# Substitutions in an antibody Fv directed at a BTB domain

An arginine on a target helix, met by acidic and aromatic side chains of the antibody, was the most distinctive residue of this site. A nearby lysine and an adjoining loop supplied much of the remaining surface. The target was a BTB domain-containing protein from Bilateria.

Target sequence: MNLMDSENRVVLNVGGIRHETYKATLKKIPATRLSRLTEALANYDPILNEYFFDRHPGVFAQVLNYYRTGKLHYPTDVCGPLFEEELEFWGLDSNQVEPCCWMTYTQVSVTTYK

Starting Fv: VH: QVQLQQSRAELARPGASVKMSCKASGYTFTKYTMQWVKQRPGQALEWIGYIMPESGISKNNQKFKDKATLTADKSSSTAYMQLSSLTSDDSAVYYCARQYYTFDYWGQGTTLTVSS VL: DIVLTQSPAILSVTPGDSVSLSCRASQSVEDTLHWYQQRSHESPRLLITYASERESGIPSRFSGNGSGTDFTLNINSVETEDFGMYFCQQLEGFPLTFGGGTKLEIK

This is the structural model for those sequences.
């Protein structure tokens, strides 16, 4: 990694866990919270040069992976409603969850009443 | 409900300074930036700069670097803009607007008139 | 600086007409382009965010489209309360900039 690459990178601090990626990666899925970052946002820290989000870091790992790979997977240690709330915060659509995760996700999202 | 209440109209002489205020209510003041915008009569909006109330860090449009000083008081939920070395070109309506993503709530504006 | 050029400067119409207002950026702003309405003697009001997303409480006759450098605000069947100034704004880069505005006036 050289100094020229740092100008193309962004640091995201989600729930105290720091993630670093390319700005171009976050532009791959337009019209989302991460594709629209600007230094004028209130959660930008100009001293640390990072964006802070008080959100679930485990779900965010899958969110960031979605930008990197185009594939959205459901983390098994989070209940479905919580996952949906986190996706809504990030501006992502839960119907984009990969087919490999549909059975598990639908079961935890619609768990039994009564 | 979100409100931005700006201070009342100012009349000043060339060379003086004025300090105008923008009092926020109905939301957590420190979670948003406060933006300042200039509009001369019949003209477009011009971005002056912003203040981040939590940290006290501000950023100005280079055009206003020596003209405008932006501050905030967290305890009163109030942002301030001081304009120095006034000239007739500073006669305008000045708006505050809050921003998380966009300028979604605006103050009513403070009219500044600079005349000899 | 990213310059936003709005056209036309003045648009004279009769209520009921449908209109399109143009905003062109000197470089790509992707979708980070916002539209404001300013009625006479009022502060600006946010209409459209991110080129096409209507703000809560904005009538469905307002719509926006575009990305990159060319953006359009559409008003279908203009109503009497719609007359005033319309500004585009970019938040992609500093300094933050506004377009010069389009005045929508009654013919």
């Amino acid at each position: 990694m050289n100094l020229m690459d740092s100008e193309n990178r962004v640091v995201l601090n989600v729930g105290g866990i720091r993630h670093e990626t390319y700005k171009a990666t976050l532009k791959k899925i337009p019209a989302t919270r991460l594709s629209r970052l600007t230094e004028a946002l209130a959660n930008y820290d100009p001293i640390l040069n990072e964006y802070f989000f008080d959100r679930h870091p485990g779900v965010f790992a899958q969110v960031l992976n979605y930008y990197r790979t185009g594939k959205l997977h459901y983390p098994t240690d989070v209940c479905g409603p919580l996952f949906e709330e986190e996706l809504e915060f990030w501006g992502l659509d839960s119907n984009q969850v990969e087919p490999c995760c549909w059975m598990t996700y639908t079961q935890v999202s619609v768990t039994t009443y009564k | 409900q979100v409100q931005l209440q700006q201070s009342r109209a100012e009349l000043a002489r060339p060379g003086a300074s004025v300090k105008m205020s923008c009092k926020a209510s109905g939301y957590t003041f420190t979670k948003y930036t406060m933006q300042w915008v200039k509009q001369r009569p019949g003209q477009a909006l011009e971005w002056i700069g912003y203040i981040m109330p939590e940290s006290g860090i501000s950023k100005n449009n280079q055009k206003f670097k020596d003209k405008a000083t932006l501050t905030a008081d967290k305890s009163s939920s109030t942002a301030y803009m001081q304009l120095s070395s006034l000239t007739s070109d500073d006669s305008a309506v000045y708006y505050c607007a809050r921003q998380y993503y966009t300028f979604d709530y605006w103050g009513q504006g403070t009219t500044l008139t600079v005349s000899s | 600086d990213i310059v936003l050029t709005q056209s036309p400067a003045i648009l004279s119409v009769t209520p009921g007409d449908s209109v399109s207002l143009s905003c062109r950026a000197s470089q790509s702003v992707e979708d980070t382009l916002h539209w404001y309405q300013q009625r006479s003697h009022e502060s600006p009001r946010l209409l459209i965010t991110y080129a096409s997303e209507r703000e809560s409480g904005i009538p469905s006759r307002f719509s926006g489209n575009g990305s990159g450098t060319d953006f359009t605000l559409n008003i279908n069947s203009v109503e009497t309360e719609d007359f005033g100034m319309y500004f585009c704004q970019q938040l992609e880069g500093f300094p933050l900039t506004f377009g010069g505005g389009t005045k929508l006036e009654i013919k």

All structures and effects described here were predicted by computation, not measured. Binder residues are labelled heavy or light and numbered sequentially along each chain, without an antibody numbering scheme. Each trial was built on, and compared with, the incumbent, the best design up to that point.

## Trial 1: light Y50V

Light Tyr50, in CDR-L2, lay against target Arg36. With valine there, the design ranked far worse than the starting Fv. No reliable binding geometry emerged, but a short, branched side chain probably could not replace the broad face that tyrosine offered the arginine.

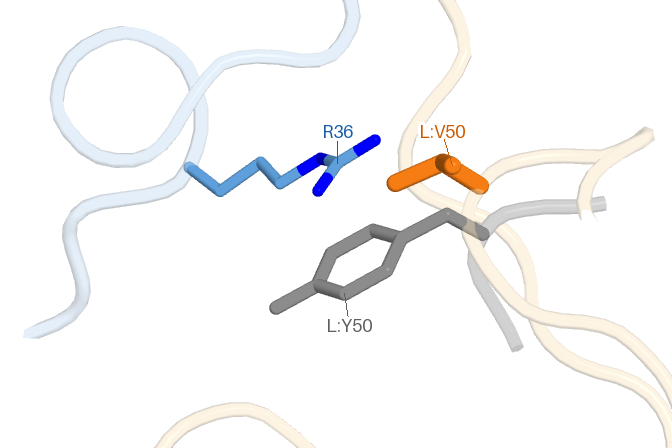
Light Y50V beside target Arg36, with the old side chain gray, the new one orange and the target blue. Here and below, any dashes link polar atoms that lie close in one sampled model; the text follows the consensus of the predictions, so the two can differ.

## Trial 2: heavy Y100I/light Y50H

Heavy Tyr100, in CDR-H3, rested on target Ala42, and light Tyr50 on target Arg36. Substituting isoleucine and histidine, respectively, lowered predicted affinity. The histidine kept the arginine contact, whereas the isoleucine only grazed target Arg33. Packing was also lost between heavy Met52 and target Pro46, and between light Glu30 and target Lys27. The interface seemed to loosen, though neither substitution could be blamed alone.

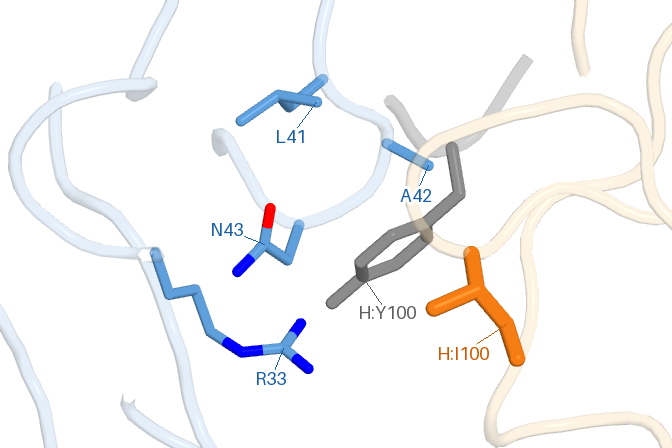
Heavy Y100I with target Arg33, Leu41, Ala42 and Asn43.

## Trial 3: light D31A

Light Asp31, in CDR-L1, formed a salt bridge with target Arg36. The alanine variant ranked worse. Its placement on the target was uncertain, but removal of a carboxylate beside the positive arginine was the likely cost.

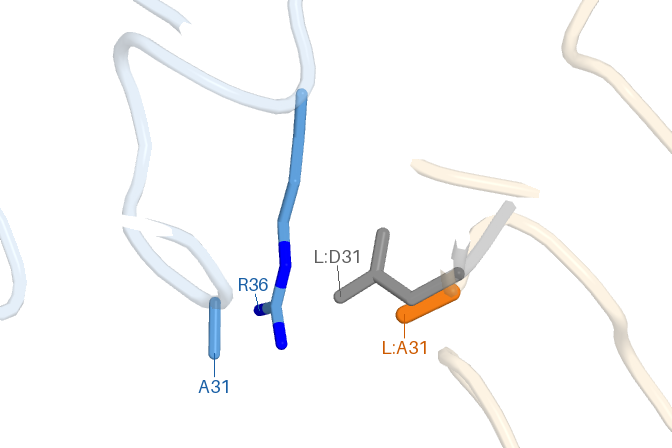
Light D31A with target Ala31 and Arg36.

## Trial 4: light Y50L

Leucine replaced the light Tyr50 ring that leaned on target Arg36. Predicted affinity was much lower, and the complex could not be modelled with confidence. Leucine is larger than valine, so the result suggested that extra aliphatic bulk did not make up for the ring.

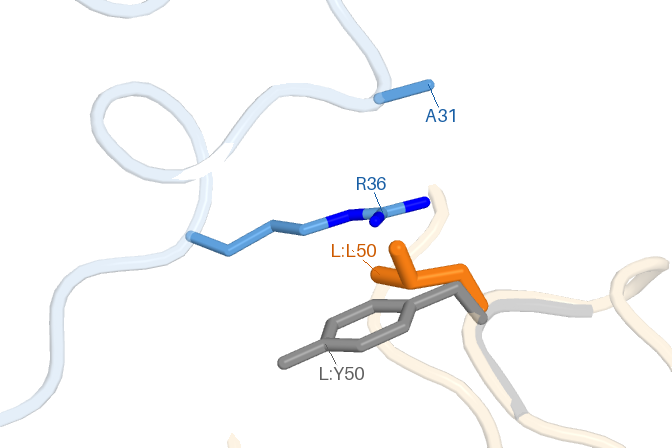
Light Y50L, superimposed on the incumbent's pose, with target Ala31 and Arg36.

## Trial 5: heavy Y101W/light Y50K

Heavy Tyr101, in CDR-H3, hydrogen-bonded to target Arg33 and lay against both it and Leu41, while light Tyr50 touched target Arg36. The tryptophan and lysine pair ranked far worse and gave no dependable structure. Lysine may have repelled the arginine, and tryptophan may have fitted poorly, but their effects were not separated.

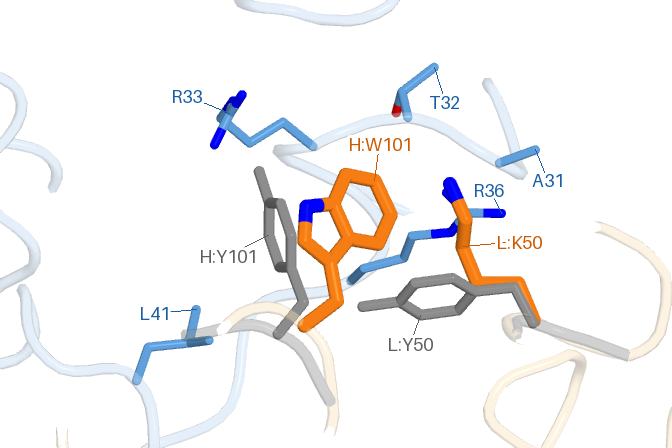
Heavy Y101W/light Y50K, superimposed on the incumbent's pose, with target Ala31, Thr32, Arg33, Arg36 and Leu41.

## Trial 6: heavy Y101G

Glycine removed the side chain with which heavy Tyr101 reached target Arg33 and Leu41. Predicted affinity fell sharply, and the binding geometry was unresolved. Lost contacts and a more flexible CDR-H3 were both plausible causes.

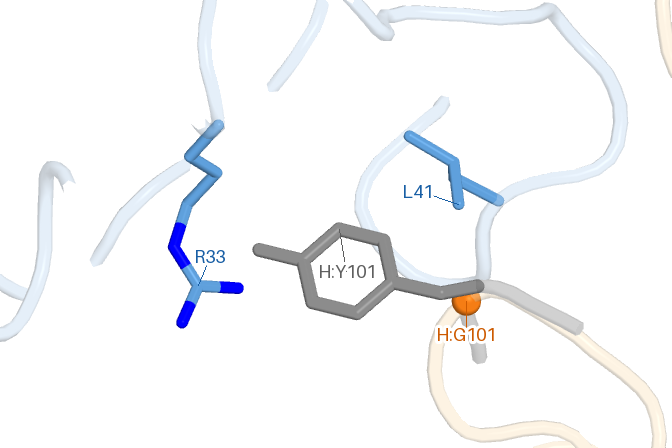
Heavy Y101G with target Arg33 and Leu41.

## Trial 7: heavy Y50F

Heavy Tyr50, in CDR-H2, only brushed target Glu39. Phenylalanine left the ranking essentially unchanged and was not adopted. The new ring made no persistent target contact, and the hydroxyl had apparently contributed little.

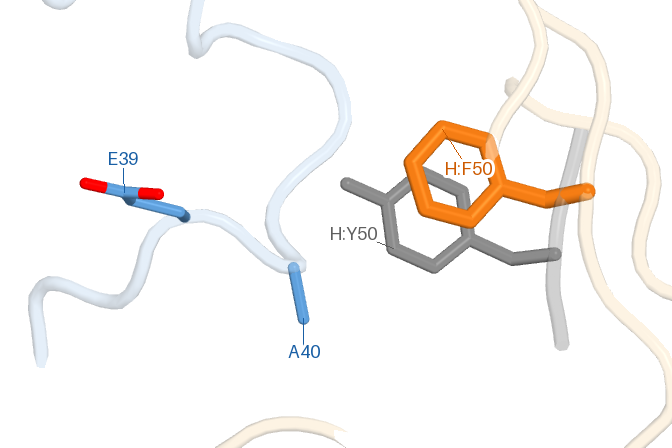
Heavy Y50F with target Glu39 and Ala40.

## Trial 8: heavy Y50W/Y100I

Tryptophan replaced heavy Tyr50, at the edge of target Glu39, and isoleucine replaced heavy Tyr100, which contacted target Ala42. This variant ranked far worse, with no trustworthy placement. Crowding by the indole or loss of the alanine contact could have been responsible. Both pairs containing heavy Y100I had lost ground, but it was not tested alone.

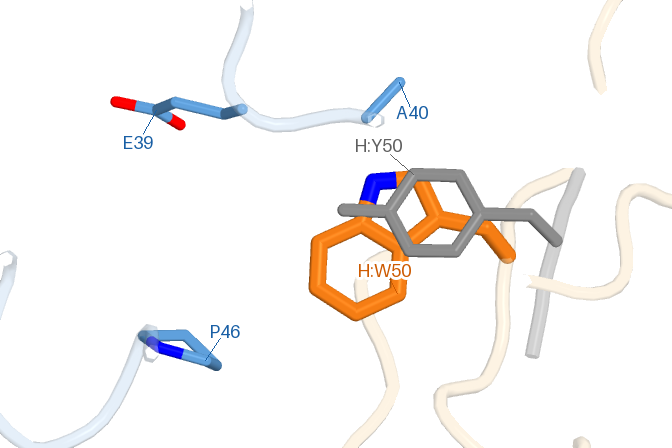
Heavy Y50W with target Glu39, Ala40 and Pro46.

## Trial 9: heavy Y101L/light D31I

Aliphatic residues replaced heavy Tyr101, the partner of target Arg33 and Leu41, and light Asp31, which paired with target Arg36. Much lower predicted affinity followed. The model was too uncertain to assign new contacts, but the pair took a polar partner from each arginine, a likely penalty.

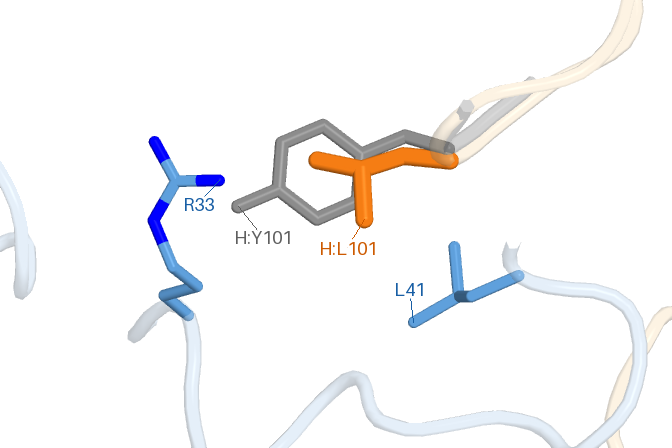
Heavy Y101L with target Arg33 and Leu41.

## Trial 10: heavy T33Y

Heavy Thr33, in CDR-H1, sat against target Ala42. The tyrosine variant ranked about level with the starting Fv, which remained the incumbent. The new side chain spanned target Ala40, Leu41 and Ala42 and hydrogen-bonded to the backbone of Leu41 and Tyr44. Heavy Tyr100 gained contact with target Asn43, while heavy Ile57 lost target Pro46. The richer contacts brought no evident benefit, perhaps because rearrangement offset them.

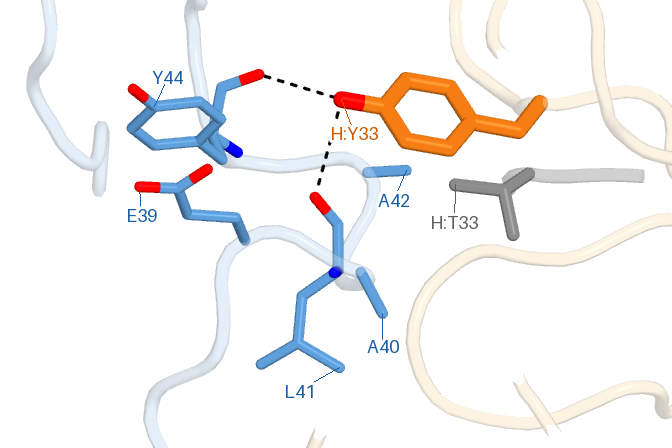
Heavy T33Y with target Glu39, Ala40, Leu41, Ala42 and Tyr44.

## Trial 11: heavy Y101D/light E30D

Aspartate replaced both heavy Tyr101, which engaged target Arg33 and Leu41, and light Glu30 in CDR-L1, which lay along target Lys27 and formed a salt bridge with it. The design ranked far better and became the incumbent.

Heavy Asp101 now formed a salt bridge with target Arg33, and light Asp30 kept the bridge to target Lys27 without the accompanying packing. Giving the arginine a charged partner was a plausible source of the gain, and something glycine, leucine and tryptophan could not have done. The shorter light-chain acid may also have helped, since neither substitution was isolated.

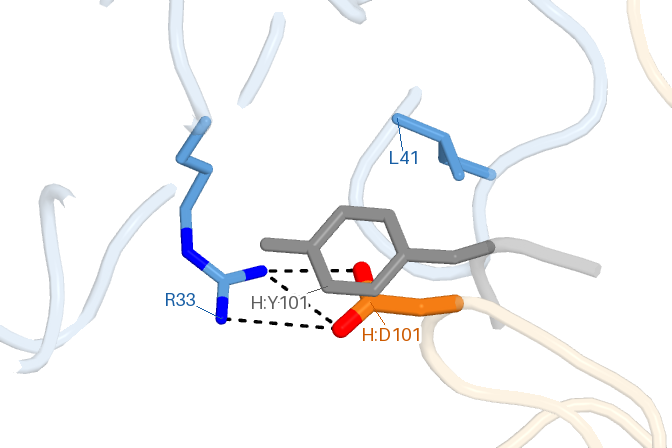
Heavy Y101D with target Arg33 and Leu41.

## Trial 12: heavy Q99N

Heavy Gln99, in CDR-H3, hydrogen-bonded to the backbone of target Ala40. Predicted affinity was higher with asparagine, and this substitution was carried forward with the previous pair. The shorter amide kept the hydrogen bond, and light Asp31 gained packing against target Arg36, although heavy Asp101 lost its salt bridge to target Arg33. The Fv may have settled into a better fit. Improvement without that bridge also cautioned against crediting it with the whole preceding gain.

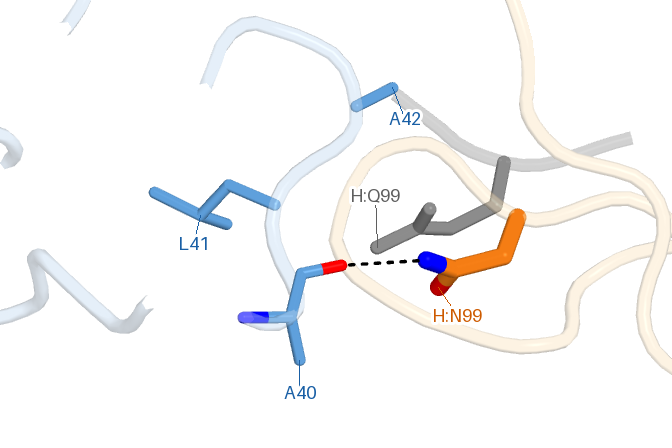
Heavy Q99N with target Ala40, Leu41 and Ala42.

## Trial 13: light Y50M

In the new incumbent, light Tyr50 still bordered target Arg36. Methionine at this position ranked worse, even though it preserved the contact. A flexible thioether presumably suited the flat, charged guanidinium group less well than an aromatic ring did. The penalty was milder than with valine or leucine, but the background had also changed.

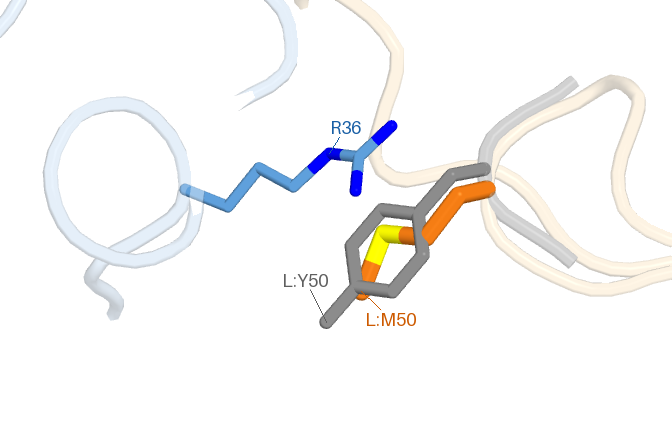
Light Y50M with target Arg36.

## Trial 14: heavy Y50S/light Y50Q

Serine replaced heavy Tyr50, which skimmed target Glu39, and glutamine replaced light Tyr50 beside target Arg36. Together they lowered predicted affinity. The serine had no stable target contact, while the glutamine lay against the arginine, now joined by light Thr32. The result again fitted a preference for tyrosine next to target Arg36, although losing the heavy-chain ring may have contributed.

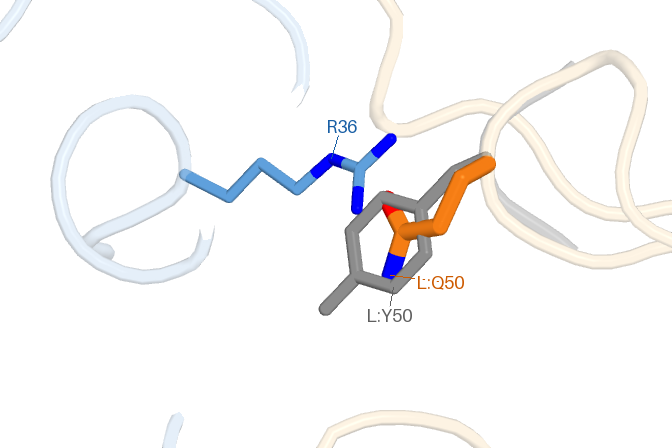
Light Y50Q with target Arg36.

## Trial 15: heavy M52R/light E92D

Heavy Met52, in CDR-H2, rested on target Pro46. Light Glu92 in CDR-L3, originally paired with target Lys27, by now only grazed target Thr38. Changing them to arginine and aspartate made no appreciable difference to the ranking, and the incumbent stayed.

Heavy Arg52 hydrogen-bonded to the target backbone at Glu39, Leu41, Ala42 and Tyr44 and lay against Tyr44 and Pro46, while light Asp92 remained marginal. The cost of desolvating and immobilizing an arginine may have cancelled the value of its new bonds.

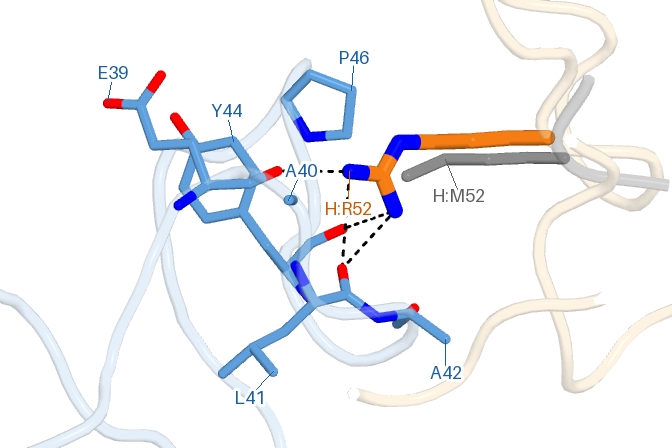
Heavy M52R with target Glu39, Ala40, Leu41, Ala42, Tyr44 and Pro46.

## Trial 16: heavy Y32W/light L96F

Heavy Tyr32 in CDR-H1 and light Leu96 in CDR-L3 made glancing contacts with target Ala42 and Ala40, respectively. Enlarging both produced a design that ranked far worse. The tryptophan still scarcely reached target Ala42, and the phenylalanine made fuller contact with target Ala40. These contacts did not explain the loss, though strain within the Fv was possible.

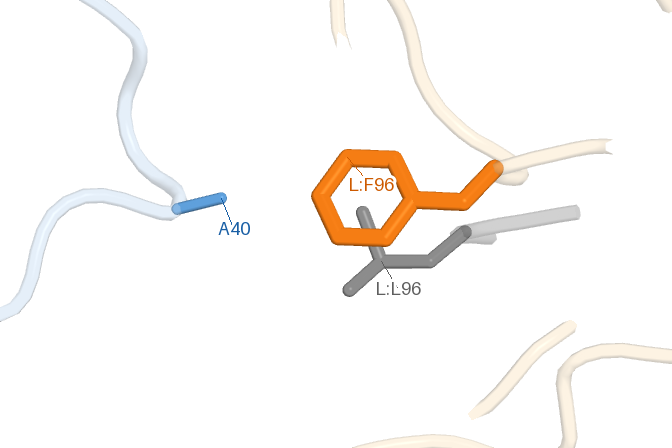
Light L96F with target Ala40.

## Trial 17: heavy N99I/D101F

Heavy Asn99 hydrogen-bonded to the backbone of target Ala40, and heavy Asp101 lightly touched target Leu41. With isoleucine and phenylalanine in their places, predicted affinity was far lower.

The isoleucine only brushed target Ala40 and Ala42, while the phenylalanine lay against target Arg33 and Leu41. Target Lys27 gained packing from light Asp30 and a salt bridge from light Glu92, and light Leu96 closed on target Ala40, but heavy Tyr100 lost target Asn43. The added contacts apparently could not repay the loss of the hydrogen bond, the negative charge, or both.

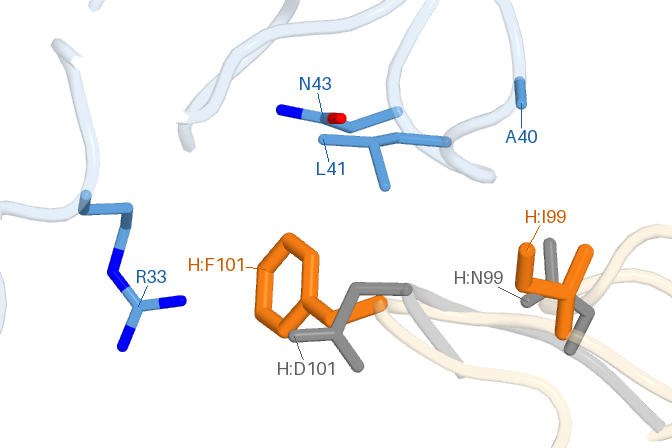
Heavy N99I/D101F with target Arg33, Ala40, Leu41 and Asn43.

## Final design: heavy Q99N/Y101D/light E30D

The best design was the incumbent established in trial 12. It ranked far better than the starting Fv, and its interface was predicted with confidence.

Final Fv: VH: QVQLQQSRAELARPGASVKMSCKASGYTFTKYTMQWVKQRPGQALEWIGYIMPESGISKNNQKFKDKATLTADKSSSTAYMQLSSLTSDDSAVYYCARNYDTFDYWGQGTTLTVSS VL: DIVLTQSPAILSVTPGDSVSLSCRASQSVDDTLHWYQQRSHESPRLLITYASERESGIPSRFSGNGSGTDFTLNINSVETEDFGMYFCQQLEGFPLTFGGGTKLEIK

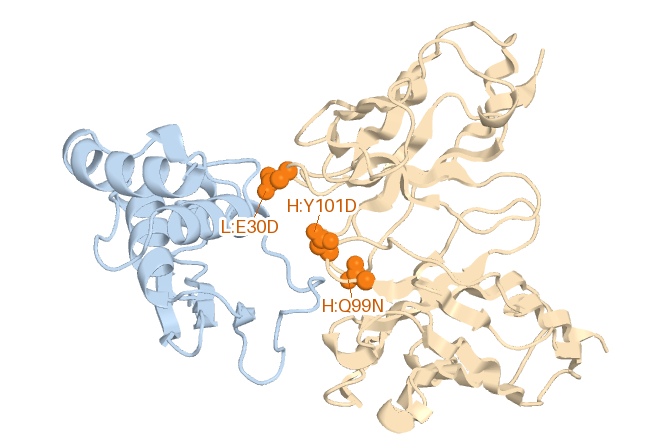
The whole final complex, with the target pale blue, the binder pale orange and the side chains that differ from the start as orange spheres.

## What the predictions favored

Around target Arg36, the predictions favored an aromatic ring flanked by acids: light Tyr50, Asp31 and Glu53. Single substitutions supported the first two, while the third was untested. Short acids at light 30, facing target Lys27, and heavy 101, near target Arg33, were favored as a pair, although only the bridge to the lysine persisted.

Along the target loop, the preferred residue at heavy 99 was a short amide bonded to the Ala40 backbone. Heavy Tyr100 covered target Ala42 and Asn43 and made a main-chain hydrogen bond with Ala42. The remaining contacts joined heavy Thr33 to target Ala42, heavy Met52 and Ile57 to target Pro46, heavy Ile57 to target Ile47, light Phe94 to target Glu39 and Ala40, and the light Leu91 backbone to target Thr38.

The predictions disfavored replacing light Tyr50, removing the charge of light Asp31, placing glycine at heavy 101, making heavy 99 and 101 both hydrophobic, and enlarging heavy 32 and light 96 together. Variants with extra hydrogen bonds from heavy 33 or 52 ranked no better. Overall, higher predicted affinity went with suitable charge and side-chain length more than with added bulk or contacts.